The target is a FlgN family protein from Peptostreptococcaceae incertae sedis, possibly just one domain of it. Its site is a helical surface, with hydrophobic patches bordered by charged and polar residues.

Target sequence: MDKHITTLMDISEKKHILLLEIYELTKLQESYIKNEDDNSLLDIIQKKQTRIDEINDLDKQFYDLYSKLKKELGVDSLEDIKGDYPKLKKLKNIVSDIMFVLEKISILEKENEKKLKIEMDKIKTQMKSINTTIKANKGYNTKYNYVQGIFVDNKK

Starting design, an 80-residue, three-helix minibinder: MSELEEPLEEQRKKFSKSLADKVIKKAEKINADSDDEELFAEAYEFKELIESSEDPKLQQRAVALLIALFQRVLILRIIF

Backbone model:
């Protein structure tokens, strides 16, 4: 029991650290949503995805061990265990810290979603306008700069 | 010089496409509920506009925003 609880604590501490890193990356992401530095935004997304994947693996490990421990103790939840178990209290505290960070991330993600949708709407309008212009200009009816500025240069 | 820039730009396109495929595929495996269905519908409409676009710079920016939107689904499903 004690060794299994120690392993659950180690898994939970790793998850907590990864979530703190996701929180910081999510704050950075906010500044890049309006920024036309798309490579920096993609780099942040990749760094977040790596940590998400690690958390999913940790969650599987936690679930498997937690389920084994519940069966060994004959309980439906480790919170049902009676007695003073300092390691269980520490584990509960780590889980509480995880829940707190998840709530902070959720708030930032909802704020970032609003900004993402605004930028997406701007791009939708720009893309639709470009497509309409291209259809209207099947003979390339864009006037003054069509022949001179745009297109001798592209052939170099 | 332009040949060096071309392989680097192609590497960035492959990276963003690979990241998009990974994130979108994972998000699609999470079963959509009523809140996620509207988000997915909006994201798929945006994806179609990206694929039909003839402006590479606008397309690259749109891909980054699309990936971020799908990844939100993955993050908000991290719950004990």
């Amino acid at each position: 029991m004690d060794k299994h609880i120690t392993t659950l604590m180690d898994i939970s501490e790793k998850k907590h650290i990864l979530l703190l890193e996701i929180y910081e990356l999510t704050k950075l992401q906010e500044s890049y949503i309006k920024n036309e530095d798309d490579n920096s935004l993609l780099d942040i997304i990749q760094k977040k995805q790596t940590r998400i994947d690690e958390i999913n693996d940790l969650d599987k490990q936690f679930y498997d061990l937690y389920s084994k421990l519940k069966k060994e103790l004959g309980v439906d939840s480790l919170e049902d265990i009676k007695g003073d178990y300092p390691k269980l209290k520490k584990l509960k505290n780590i889980v509480s810290d995880i829940m707190f960070v998840l709530e902070k991330i959720s708030i930032l993600e909802k704020e970032n979603e609003k900004k993402l949708k605004i930028e997406m709407d701007k791009i939708k309008t720009q893309m639709k306008s470009i497509n309409t212009t291209i259809k209207a200009n099947k003979g390339y009816n864009t006037k003054y700069n069509y022949v001179q500025g745009i297109f001798v240069d592209n052939k170099k | 010089m332009s040949e060096l820039e071309e392989p680097l730009e192609e590497q960035r396109k492959k990276f963003s496409k690979s990241l998009a495929d990974k994130v979108i595929k994972k998000a699609e495996k999470i079963n959509a509920d009523s809140d996620d269905e509207e988000l997915f519908a909006e994201a798929y409409e945006f994806k179609e506009l990206i694929e039909s676009s003839e402006d590479p710079k606008l397309q690259q920016r749109a891909v980054a925003l699309l990936i971020a939107l799908f990844q939100r689904v993955l993050i908000l499903r991290i719950i004990f």

All structures and binding effects here come from computation, not measurement. Each candidate makes a swap in the binder and is compared with the reference, the best design so far.

## I75F

Q: Is I75F predicted to bind better than the reference, worse, or the same?

A: Worse. On the binder's third helix, I75 rests against target I52 and E109. Phenylalanine keeps I52 and reaches target L19, I22, L102 and I105, but the binder's first helix loses contacts. The ring may be too bulky to fit without disturbing the rest.

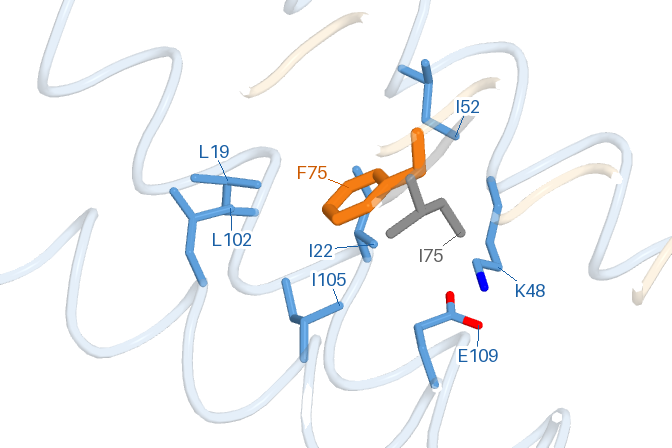
I75F, with the old side chain gray, the new one orange and target residues, including L19, I52 and E109, blue. In every panel, a dashed line is a polar contact in that particular model; the text goes by what most predictions agree on, which may be fewer bonds.

## V23L

Q: What verdict would you give V23L?

A: Unfavourable; predicted binding goes down. First-helix V23 lies against target Q49, which leucine only grazes, and binder F15 and S16 lose target L42. The longer side chain may unsettle this helix.

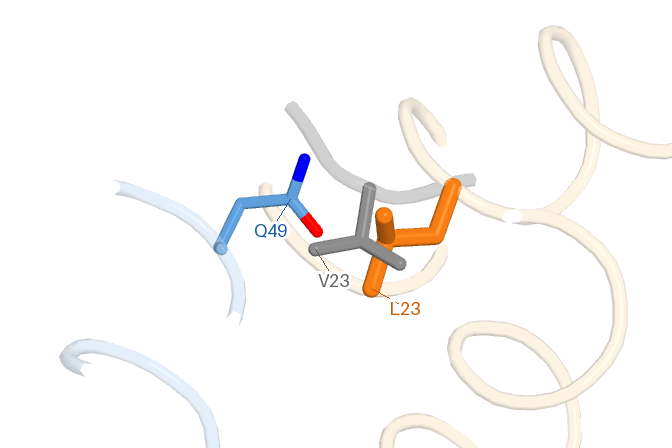
V23L beside target Q49.

## Q59Y

Q: Does Q59Y favour binding or disfavour it?

A: Neither, the prediction suggests. Early in the third helix, glutamine and tyrosine both merely brush target M127, so the ring seems to find little to grip. The reference stands.

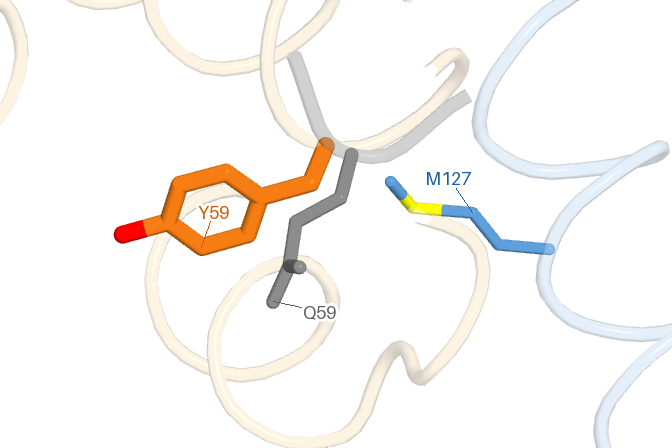
Q59Y beside target M127.

## A62Y

Q: With A62Y, is binding tightened or loosened?

A: Seemingly neither in the model, so alanine stays. Third-helix A62 touches target I123, and tyrosine adds M120. Binder F46 loses both of those partners, however, so the new ring may simply take over its work.

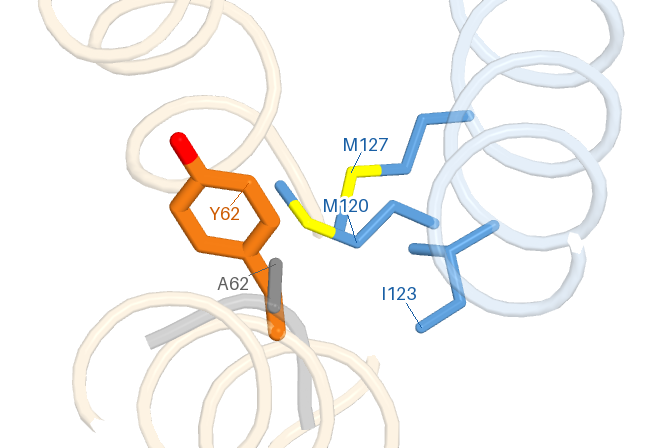
A62Y with target M120, I123 and M127.

## Q59L

Q: Is Q59L expected to bind better, worse, or the same?

A: Worse. The faint touch on target M127 disappears, and the binder's first helix loses contacts with target L42 and I45. So small a local change does not readily explain the drop.

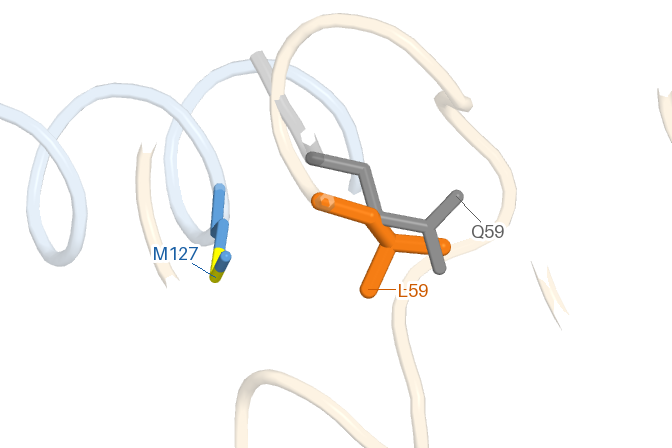
Q59L near target M127.

## I75N

Q: What is the verdict on I75N?

A: Unfavourable; computed binding falls. Asparagine holds neither of isoleucine's target partners, I52 and E109, and the binder shifts position. A polar amide is probably a poor substitute for hydrocarbon packing here.

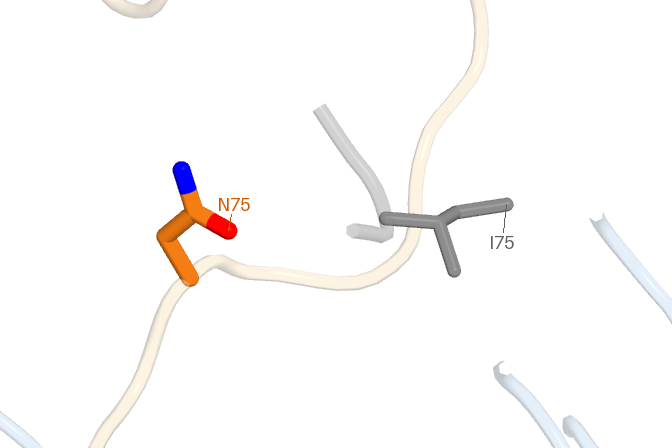
I75N, with the old binder laid onto the new pose and no target residue close enough to draw.

## K57E

Q: Does K57E favour binding or disfavour it?

A: Neither, as modelled. At the start of the third helix, lysine only skims target D38, and glutamate has no lasting partner. Charge seems to matter little at this fringe, and lysine stays.

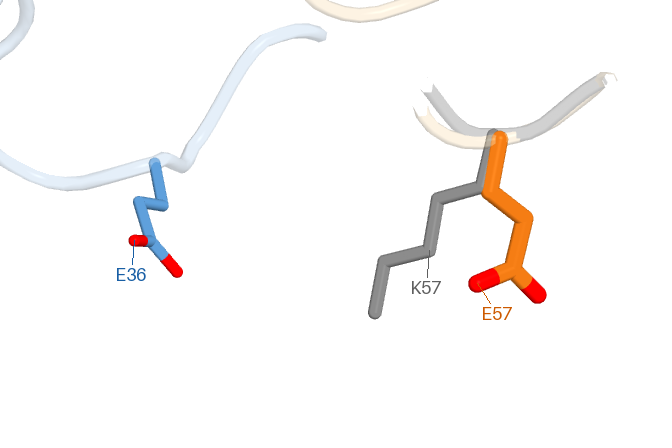
K57E near target E36.

## L76E

Q: With L76E, is binding tightened or loosened?

A: Tightened, by the look of the prediction, and this becomes the reference. Late in the third helix, leucine leans on target S106, whereas glutamate makes no steady target contact. The gains lie far away, in the target's C-terminal tail: binder K13 packs against Y146, S16 hydrogen-bonds to it, and K17 meets I150. These may outweigh some lost helical packing, though the contacts do not show how the swap brings them about.

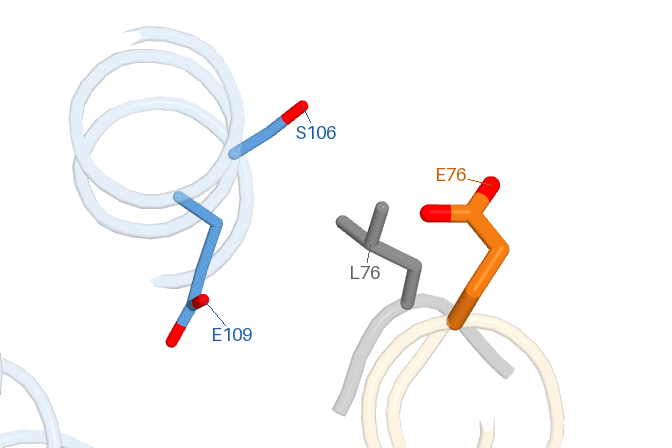
L76E with target S106 and E109.

## F46Y

Q: Is F46Y predicted to be better for binding, worse, or the same?

A: Far worse. From the second helix, either ring packs against target M120, I123 and K124, while binder Q60 and V63 lose target Y146 after the swap. The added hydroxyl may be costly in a largely greasy patch, but the local contacts do not explain so large a loss.

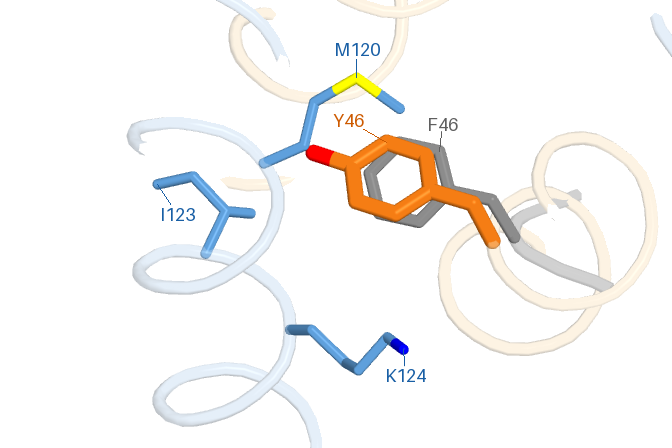
F46Y against target M120, I123 and K124.

## Q71V

Q: What verdict would you give Q71V?

A: Very unfavourable; predicted binding drops steeply. Third-helix Q71 hydrogen-bonds to target Q49 and the backbone of I45, and packs against I45 and I52. Valine only grazes the target, and the binder moves. Its short, nonpolar side chain apparently lacks the reach and hydrogen bonding needed.

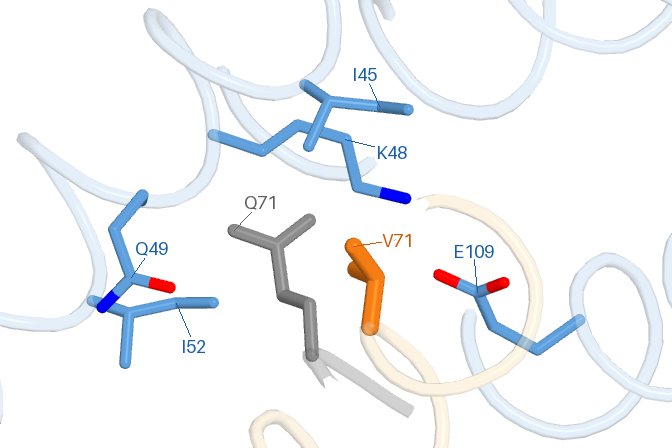
Q71V among target I45, K48, Q49 and I52.

## S16T

Q: Does S16T favour binding or disfavour it?

A: Favours it in the model, so it joins L76E in the reference. On the first helix, serine's hydrogen bond to target Y146 gives way to threonine packing against target L42. The extra methyl group plausibly suits that leucine, restoring a contact lost with L76E.

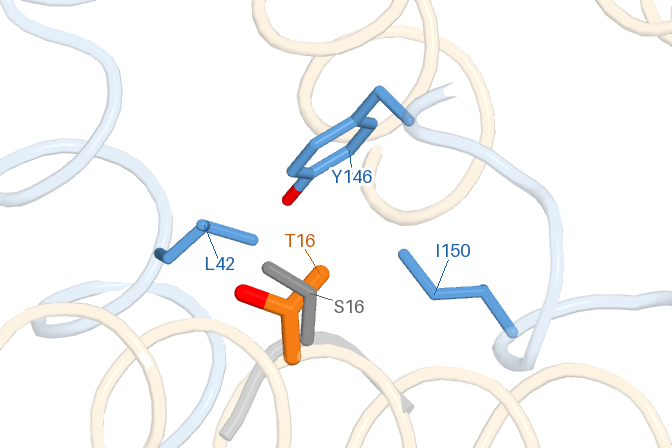
S16T with target L42, Y146 and I150.

## K26A

Q: With K26A, is binding tightened or loosened?

A: Neither, the computation suggests, and lysine stays. Alanine gives up this first-helix position's salt bridge to target D53. Binder K22 also pairs with D53, which may make the bridge dispensable.

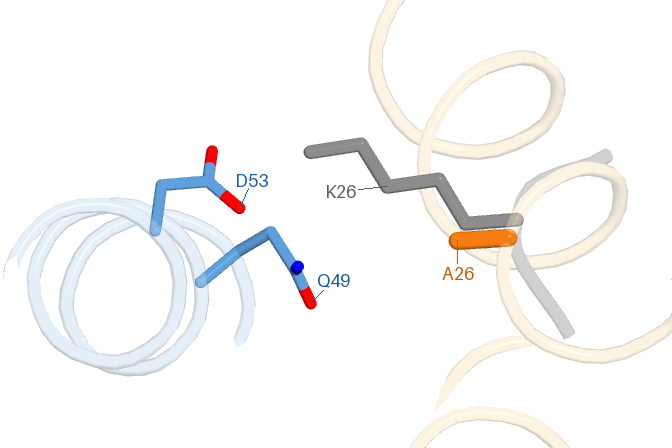
K26A near target Q49 and D53.

## Q60F

Q: Is Q60F expected to bind better, worse, or the same?

A: Worse. Third-helix Q60 lies against target Y146, while phenylalanine instead meets target D38, N39 and L42. Binder K13 and Q59 lose tail contacts, and R61 loses its backbone hydrogen bond to D38. The ring may crowd this rather polar corner.

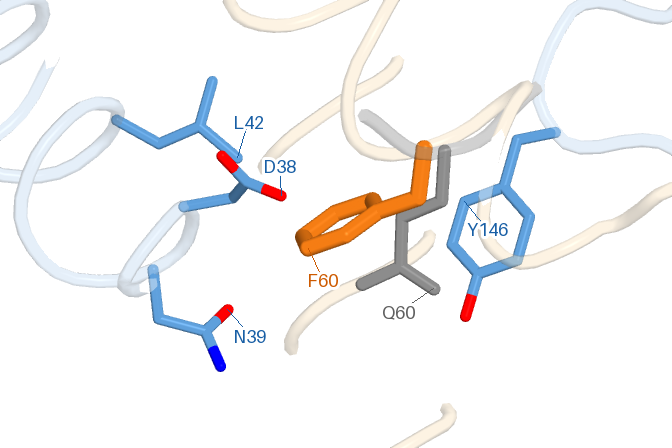
Q60F with target D38, N39, L42 and Y146.

## I75T

Q: What is the verdict on I75T?

A: Very unfavourable; modelled binding falls sharply. Threonine is branched like isoleucine, but smaller and polar, and hardly reaches target I52 and E109. The binder shifts, and its R12 and K13 lose polar links. With the phenylalanine and asparagine results, this suggests that both size and hydrophobicity matter here.

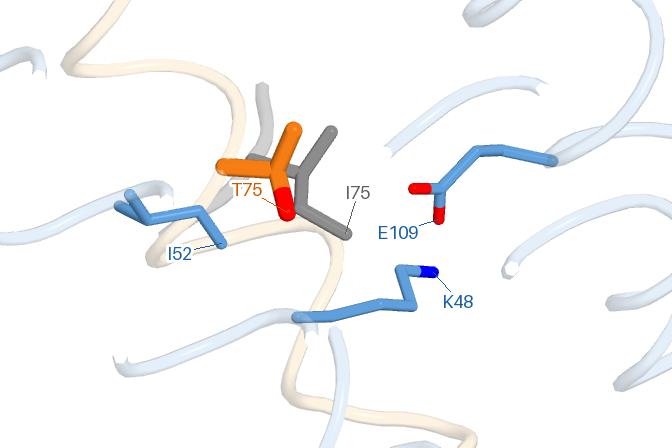
I75T with target K48, I52 and E109.

## Q71H

Q: Does Q71H favour binding or disfavour it?

A: Neither, by prediction, so glutamine stays. Histidine loses target I52 and the hydrogen bond to I45's backbone, but packs against I45, K48 and Q49 and still hydrogen-bonds to Q49. Keeping that reach and polar link may be why it is tolerated where valine is not.

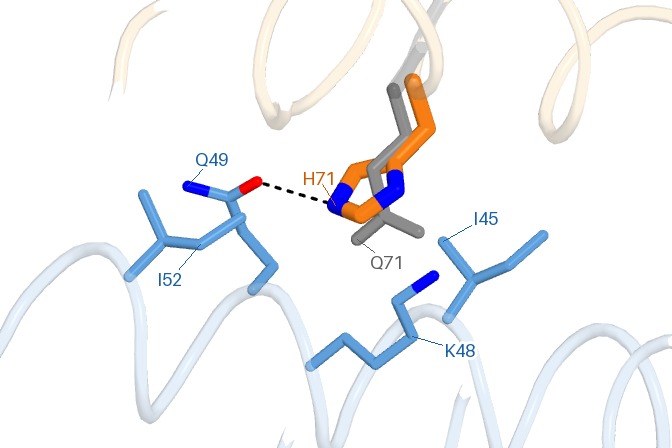
Q71H among target I45, K48, Q49 and I52.

## I79N

Q: With I79N, is binding tightened or loosened?

A: Seemingly neither, as computed, and the reference stands. At the third helix's tip, isoleucine packs against target L19, I52 and I55. Asparagine trades these for a backbone hydrogen bond to target K15. Binder I78 picks up target I55 and L102, perhaps compensating.

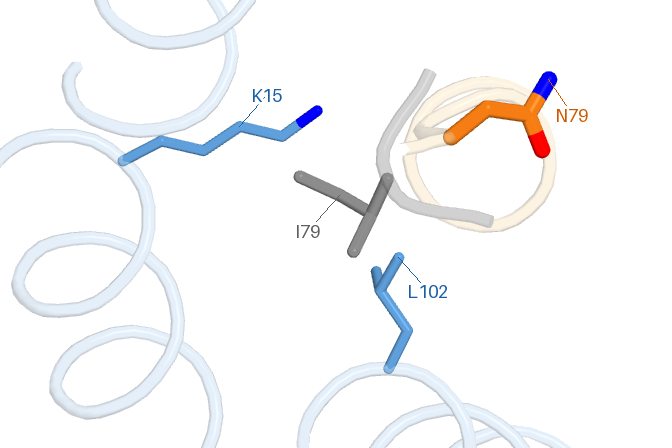
I79N near target K15 and L102, with the old binder laid onto the new pose.

## I78L

Q: Is I78L predicted to bind better, worse, or the same?

A: About the same, so it is not kept. This third-helix position holds on to target I52 and exchanges N56 for I55, while binder I79 loses I52 and I55. The two neighbours appear to redistribute the same packing.

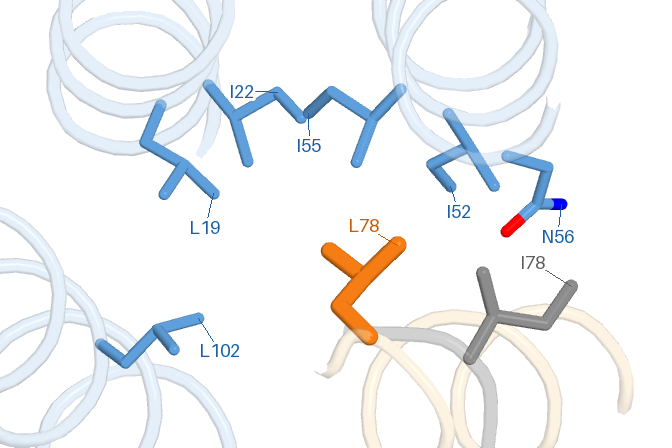
I78L with nearby target residues, including I52, I55 and N56.

## The resulting design

The best design overall is S16T+L76E. It is predicted to bind far better than the start, with a confidently modelled interface.

Final sequence: MSELEEPLEEQRKKFTKSLADKVIKKAEKINADSDDEELFAEAYEFKELIESSEDPKLQQRAVALLIALFQRVLIERIIF

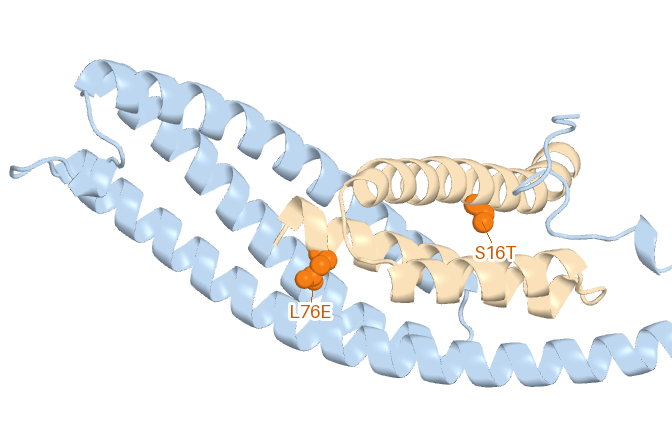
The whole final complex, with the target pale blue, the binder pale orange and the side chains that differ from the start as orange spheres.

## What this target wants

The predictions favour isoleucine at binder position 75, against target I52 and E109, and phenylalanine at 46, against target M120, I123 and K124. Binder position 71 appears to need a polar side chain long enough to hydrogen-bond to target Q49, with glutamine and histidine both serving. Binder L19, A64, L65, I67 and A68 supply further hydrophobic packing, and R61 and R72 pair with target acids, though none of these is tested by a swap.

The models also prefer threonine at binder position 16, against target L42, and glutamate over leucine at 76. The latter comes with contacts to the target's tail around Y146 and I150, for unclear reasons. Binder positions 26, 57, 62, 78 and 79 tolerate the swaps tried without predicted gain.

In the binder, the predictions argue against bulkier or polar replacements at 75, a hydroxyl on the ring at 46, a short nonpolar residue at 71, phenylalanine at 60, and leucine at 23 or 59. They favour a fit that preserves the whole interface over extra contacts at any one position.